Substitutions in a minibinder against a Klebsiella family 2 glycosyltransferase

The starting design was an 81-residue minibinder that paired two of its strands with strands of a glycosyltransferase family 2 protein from Klebsiella. All structures and binding effects described here were computed, and none has been tested experimentally.

Target sequence: MSERSSSALVSVVIPVHDAAEYISDTLSSILSQSLQDIEVIIIDDNSADDTLKLLQSFAANDSRIRLLNNSQNIGAGASRNMGLKIASGEYIIFLDDDDYADANMLKRMYDHAALLQADVLICRCQSLDLQTHSYAPMPWS

Starting binder sequence: MDYDFKLLIPMKKGGANVGTLGLSEEDAKYIIAIIKKELKEALEKNPDDEFAKKILKALADSPEDVSDEEVEKFMKRIKNN

Predicted complex (target, then binder):
């Protein structure tokens, strides 16, 4: 008898280092996505500021978050590989710790990739202007 | 504000080709060329980089004939918008 597998549609992998200034905005934009069936894999790369404390608070309040904490700084590349190894979603996306995602970004990407049956979907997306906490309109409309 | 490019990658099997959202297929070939170069450099430093291997495999059938001059022109166009 096969076990029921995870049904996460998208695994979001975020390497994080010394991001206390902006990680809360980044995570809030991801956790409020209209595509709800996601897992969020966060790798704290031995931050020295309040980043880990903030991440632990988010993880305590949202069971979709899987938090890993490196005992030393190994770099974003190695951290992304850690996330790739444990991801179980149908698709994976890698975001930076200062990214901001429009509320429909993941759903539009997921729906479009599924429609095209694409091996990879390349999306021209936006980043948050951290000084103004705003974003430009997505170009795909 | 600069636009970022994000990749959605199937974990097990994908469809046939690279799809695009928010950019033309012509522009996508320049982005693919940039990504391939960066990932090949990453594999030179760490041949066991599974992230780089996965993405390069997914991009294997993309066009190859993009000159450095063409990439530079593309990058100027993106920054000016």

The binder's first strand formed backbone hydrogen bonds with target Ile92, Leu121, Cys123 and Cys125, and its second with target Val120, Ile122 and Arg124. Binder Leu8 and Leu21 covered largely nonpolar surface around target Met109, while a binder helix lay against target Arg80, Leu84 and Phe94.

The first candidate changed Ala16 to Leu and the binder's terminal Asn81 to Leu, where the originals grazed target Asp119 and Arg124, respectively. The pair was predicted to disfavor binding and was dropped. The Leu16 backbone bonded to target Asp119 and Leu81 rested on target Arg124, gains that did not explain the decline.

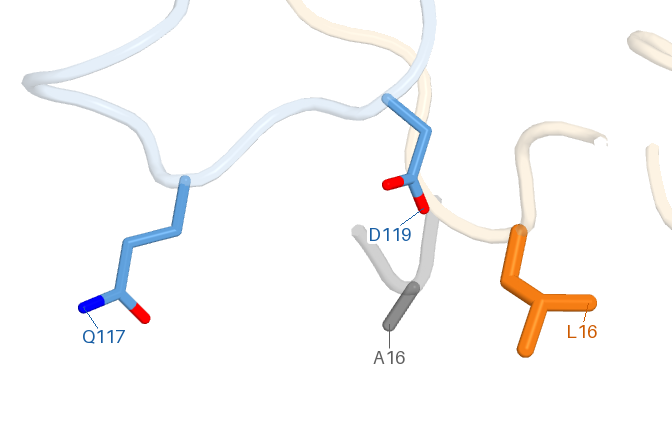
Ala16 to Leu is shown near target Gln117 and Asp119, with the old side chain gray, the new one orange and target residues blue. Dashes in these pictures mark polar contacts in a single prediction; some don't hold up in repeat predictions, and the text doesn't count them.

Leu21 to Ile altered the residue lying against target Arg108, Met109, His112, Leu121 and Cys123, and came with Ile78 to Val at the edge of target Arg124. When these were modeled, the complex was essentially unaffected, and the starting design remained the current lead. Ile21 kept the same partners, suggesting that either branched hydrocarbon suited this patch.

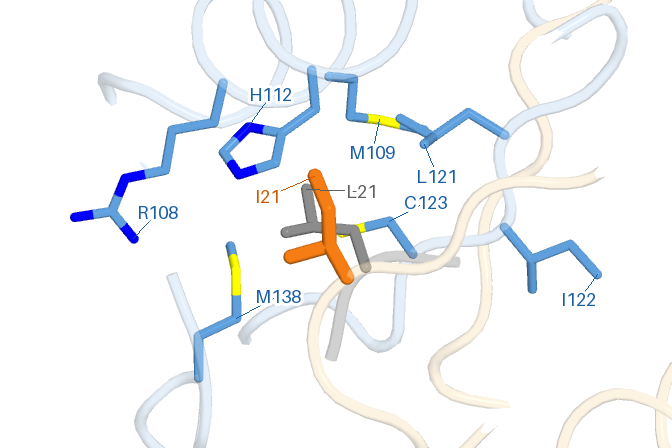
Leu21 to Ile is shown with target Arg108, Met109 and His112.

Leu21 to Met, on the same patch, was combined with Gly15 to Trp, in a loop just reaching target Asp119. Predicted engagement faded, and neither was kept. Met21 retained the leucine's partners and Trp15 gained none, while binder Leu7 lost contact with target Ile122. Methionine's flexibility or the loss of a loop glycine may have been costly.

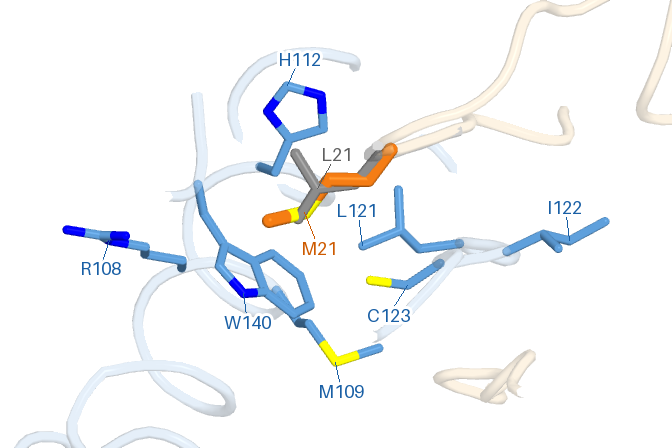
Leu21 to Met is shown with target Met109, His112 and Cys123.

Phe5 to Met replaced a ring resting on target Arg124, and Gly22 to Ser altered a loop skimming target Arg124, Pro139 and Trp140. Together they disfavored modeled binding and were discarded. Met5 still met target Arg124, but binder Leu7 again left target Ile122, possibly reflecting looser packing along the first strand.

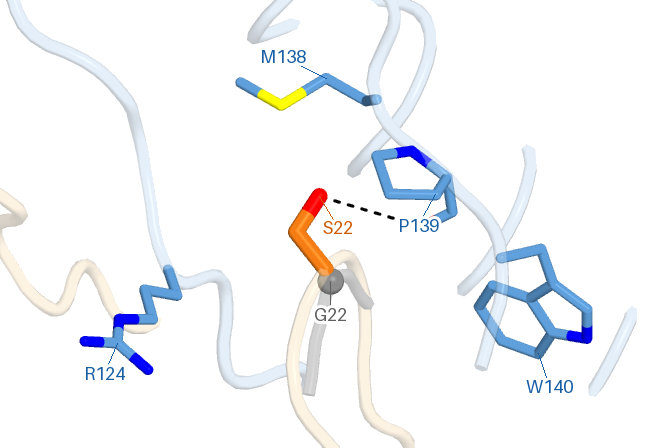
Gly22 to Ser is shown with target Arg124, Met138, Pro139 and Trp140.

Next came Ile9 to Met and Phe51 to Glu. Ile9 had paired through its backbone with target Ile92, and Phe51 had lain against target Arg80 and Phe94. The modeled complex was severely destabilized, and the candidate was dropped. No reliable pose emerged, but placing a carboxylate where a ring had covered nonpolar surface was a plausible cause.

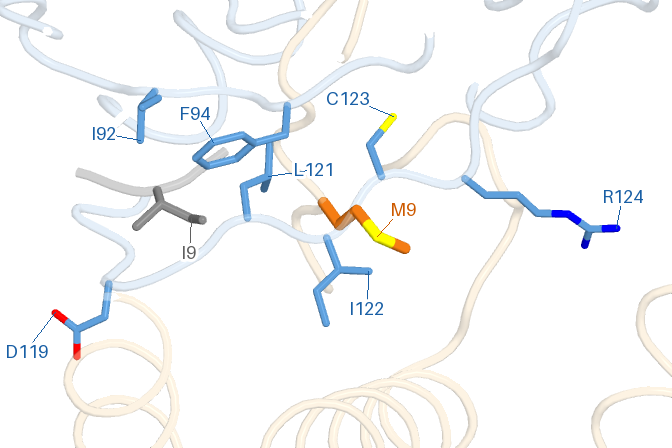
Ile9 to Met is overlaid on the earlier pose, with target Ile92, Phe94 and Ile122.

Lys6 to Arg was paired with Lys54 to Phe. Lys6 had touched target Leu95 and Cys125 and formed a salt bridge with target Asp99, while Lys54 had leaned on target Leu84. Predicted engagement intensified, and this became the current lead. Arg6 preserved the lysine's contacts, whereas Phe54 added target Ile92 and Phe94, although binder Met11 lost target Leu84. The ring probably suited that hydrophobic surface better than a charged chain.

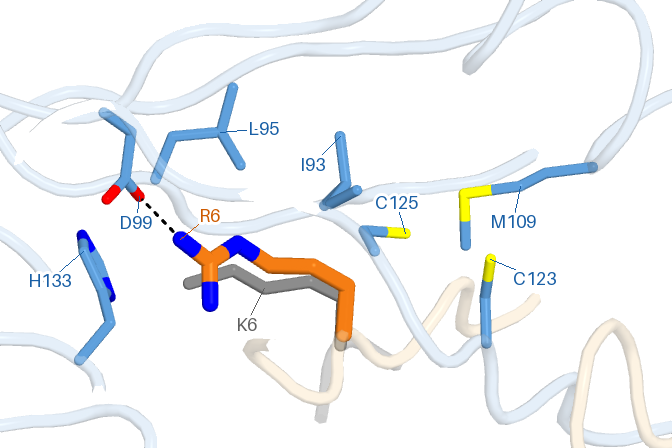
Lys6 to Arg is shown with target Leu95, Asp99 and Cys125.

Leu23 to Ala shortened a side chain lying on target Ile122 and Cys123, and Phe51 to Tyr added a hydroxyl beside target Arg80 and Phe94. Their predicted influence on binding was neutral, so the lead stood. Tyr51 kept the ring's contacts. Ala23 lost its packing, perhaps offset by new contacts from binder Phe5, Leu7 and Leu21.

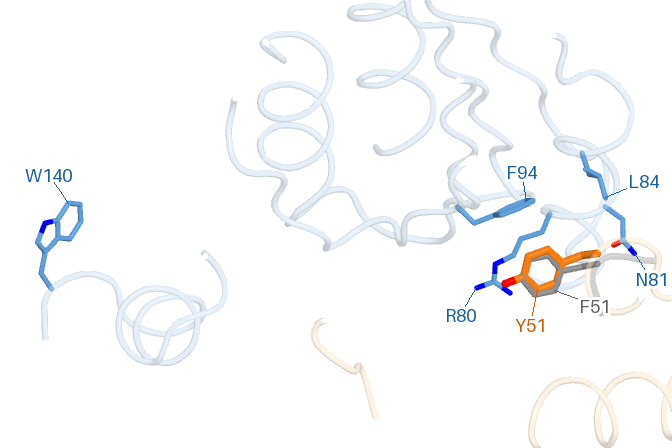
Phe51 to Tyr is shown with target Arg80, Asn81 and Phe94.

Ile34 to Val and Leu39 to Ala trimmed first-helix residues that had no lasting contact with the target. The modeled complex was about as stable as before, and the lead was retained. The smaller side chains also stayed clear of the interface, which probably explained the tolerance.

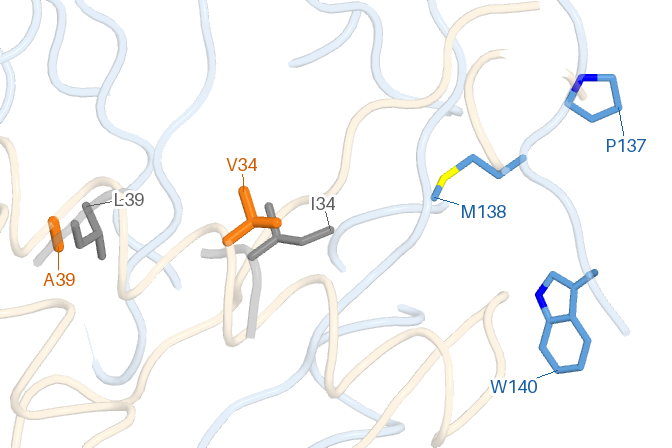
Ile34 to Val and Leu39 to Ala are shown with target Pro137, Met138 and Trp140.

Tyr3 to Phe changed a residue touching target Arg124 and Gln126, and Leu23 to Ile one touching target Ile122 and Cys123. Engagement was expected to remain steady, and neither was adopted. Phe3 kept only target Arg124 and Ile23 made just glancing contacts, suggesting that the lost packing mattered little.

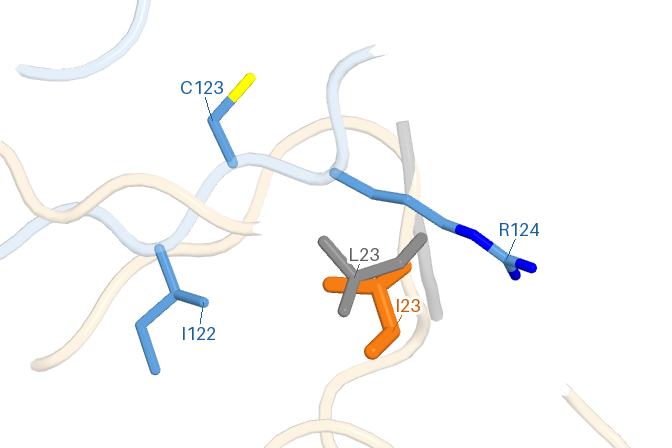
Leu23 to Ile is shown with target Ile122, Cys123 and Arg124.

Leu21 to Gln replaced the leucine on target Met109 and its neighbors, while binder Asn81 to Gly removed a side chain brushing target Arg124. The substitutions disfavored computed binding and were set aside. Gln21 hydrogen-bonded to the backbone of target Arg108 but lost target Met109, and Gly81 made no lasting contact. The new bond may not have repaid the cost of burying a polar amide.

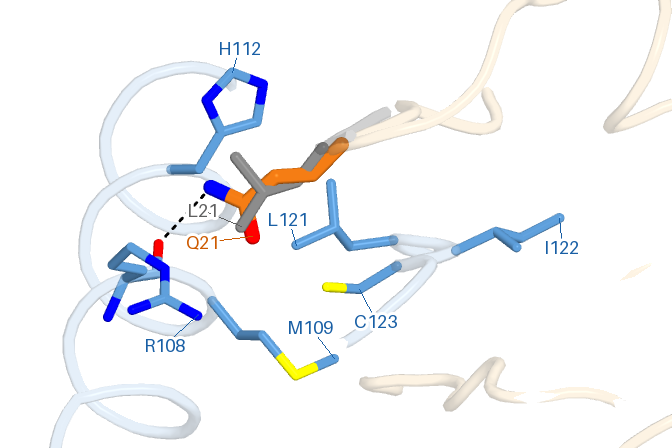
Leu21 to Gln is shown with target Arg108, Met109 and His112.

Gly14 to Tyr, at the fringe of target Asp119, accompanied Glu38 to Met, away from the interface. When they were modeled, stability hardly changed, and the lead stayed. Tyr14 still only grazed target Asp119 and Met38 found no partner, so the added bulk apparently went unused.

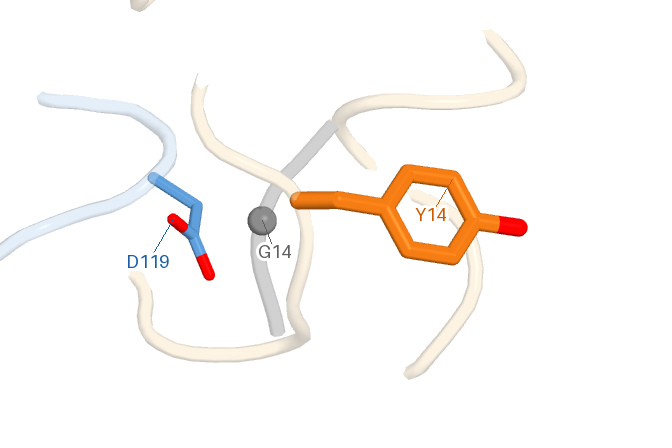
Gly14 to Tyr is shown with target Asp119.

Ala28 to Ile and Glu50 to Trp enlarged residues in faint contact with the target, the first at Ile122 and the second at Asn81 and Leu84. Predicted engagement fell sharply, and both were discarded. Crowding at either site was possible, but without a dependable pose the cause remained unresolved.

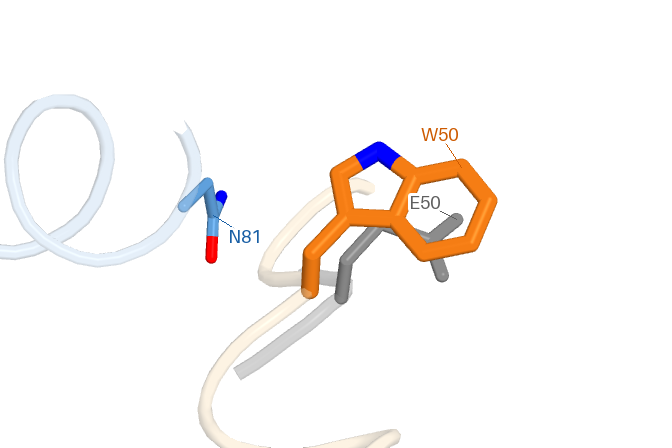
Glu50 to Trp is shown with target Asn81.

Gly19 to Ile added a side chain where only the backbone had bonded to target Val120 and Ile122, and Glu50 to Tyr revisited the site near target Asn81. The combination was predicted to disfavor binding and was not kept. Ile19 reached target Leu116, Ala118 and Leu121, and Tyr50 met target Asn81 and Lys85, but binder Phe54 lost target Phe94. The new contacts may have come at the expense of existing packing.

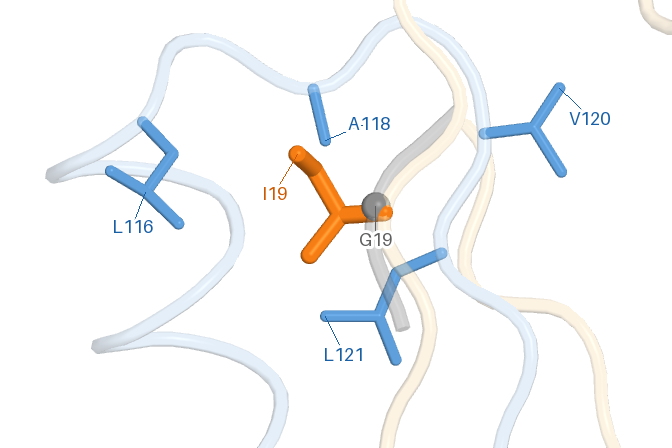
Gly19 to Ile is shown with target Leu116, Ala118, Val120 and Leu121.

Pro10 to Lys replaced a strand residue resting on target Tyr91, Asp119 and Val120, and came with Ser67 to Thr outside the interface. The modeled complex was stabilized, making this the current lead. Lys10 formed a backbone hydrogen bond with target Asp119, while binder Ile9, Gly14 and Asn17 gained contacts with target Val120, Asp119 and Leu116, respectively. Proline lacks an amide hydrogen, so its replacement probably allowed the strand pairing to extend.

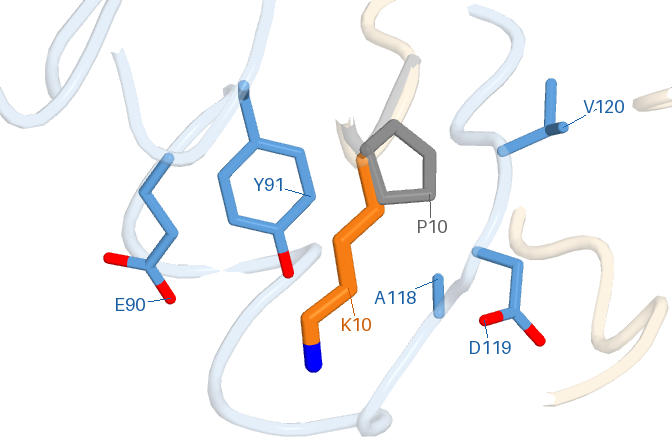
Pro10 to Lys is shown with target Tyr91, Asp119 and Val120.

Met1 to Leu changed a terminus barely reaching target Ala136, and Leu8 to Thr a residue nestled among target Val10, Tyr91, Ile93 and Met109. Computed engagement weakened, and the lead stood. Leu1 had no lasting contact, and Thr8 kept its backbone bond but packed only against target Tyr91. Threonine was probably too small and polar to fill this pocket.

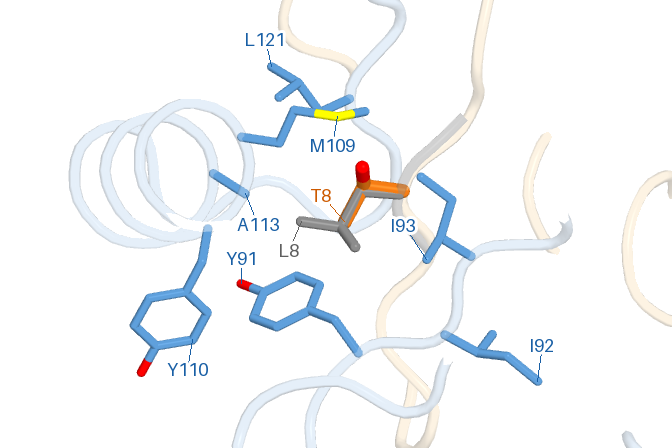
Leu8 to Thr is shown with target Tyr91, Ile93 and Met109.

Arg6 to Lys reverted the residue bridging to target Asp99, alongside Ala16 to Gly, where the backbone bonded to target Asp119. The predicted effect on binding was neutral, and neither was carried forward. Both interactions survived, although binder Asn17 lost some contacts. Either positive side chain appeared adequate opposite target Asp99.

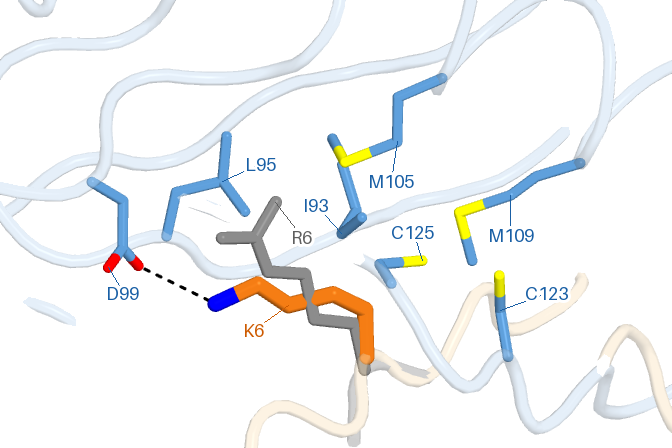
Arg6 to Lys is shown with target Leu95, Asp99 and Met109.

Arg6 to Lys, again facing target Asp99, was then paired with Thr67 to Ser, which lay off the interface. The modeled complex was essentially unaffected, and the lead was unchanged. Lys6 kept the salt bridge, and Ser67 stayed clear of the target. This candidate differed from the start only by Phe54 and Lys10, pointing to them as the source of the earlier gains.

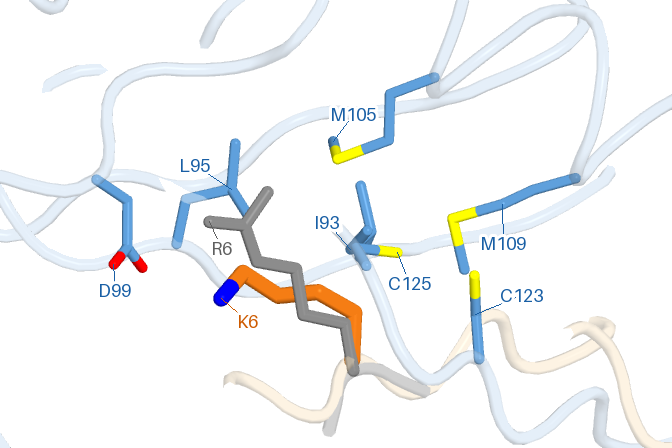
Arg6 to Lys is shown with target Asp99, Met109 and Cys125.

Tyr3 to Thr removed a ring lying on target Arg124 and Gln126, and Gly19 to Val altered the strand paired with target Val120 and Ile122. Predicted engagement held steady, and neither was adopted. Thr3 only brushed target Arg124, while Val19 kept its backbone bonds and reached target Leu116, Ala118 and Leu121. Gain and loss may have canceled, or both may have been minor.

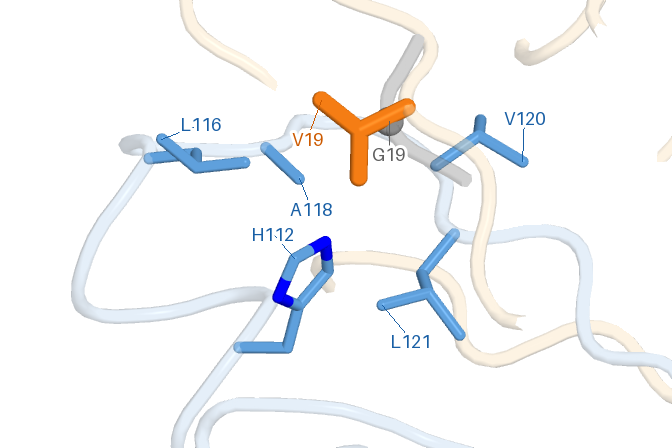
Gly19 to Val is shown with target Leu116, Ala118 and Leu121.

The best design overall carried Lys6 to Arg, Pro10 to Lys, Lys54 to Phe and Ser67 to Thr, and was predicted to bind far better than the start.

Final binder sequence: MDYDFRLLIKMKKGGANVGTLGLSEEDAKYIIAIIKKELKEALEKNPDDEFAKFILKALADSPEDVTDEEVEKFMKRIKNN

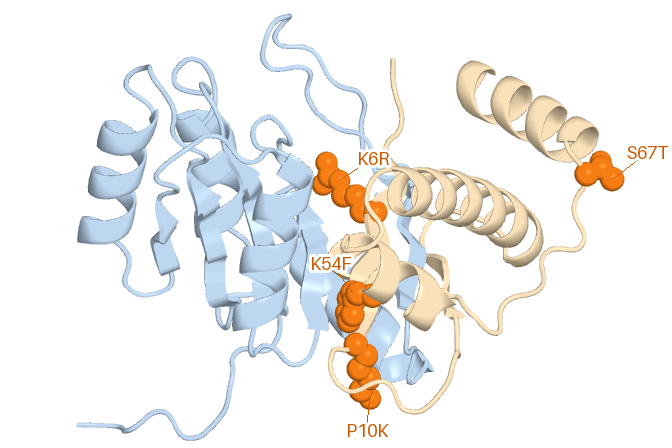
The final complex is shown with the target pale blue, the binder pale orange and side chains differing from the start as orange spheres.

Overall, the predictions favored a binder whose two strands pair with the target from Asp119 to Cys125, with a residue such as lysine at binder position 10 that can donate a backbone hydrogen bond. On the binder they favored Lys or Arg at 6 opposite target Asp99, Leu at 8 and Leu or Ile at 21 around target Met109, and Phe or Tyr at 51 with Phe at 54 over target Leu84, Ile92 and Phe94. Binder positions 3, 23, 34, 39 and 67 tolerated the changes tried. Although each was tested alongside another substitution, the predictions argued against a small polar residue at 8, Met or Gln at 21, a negative charge at 51 and bulky aromatics at 50.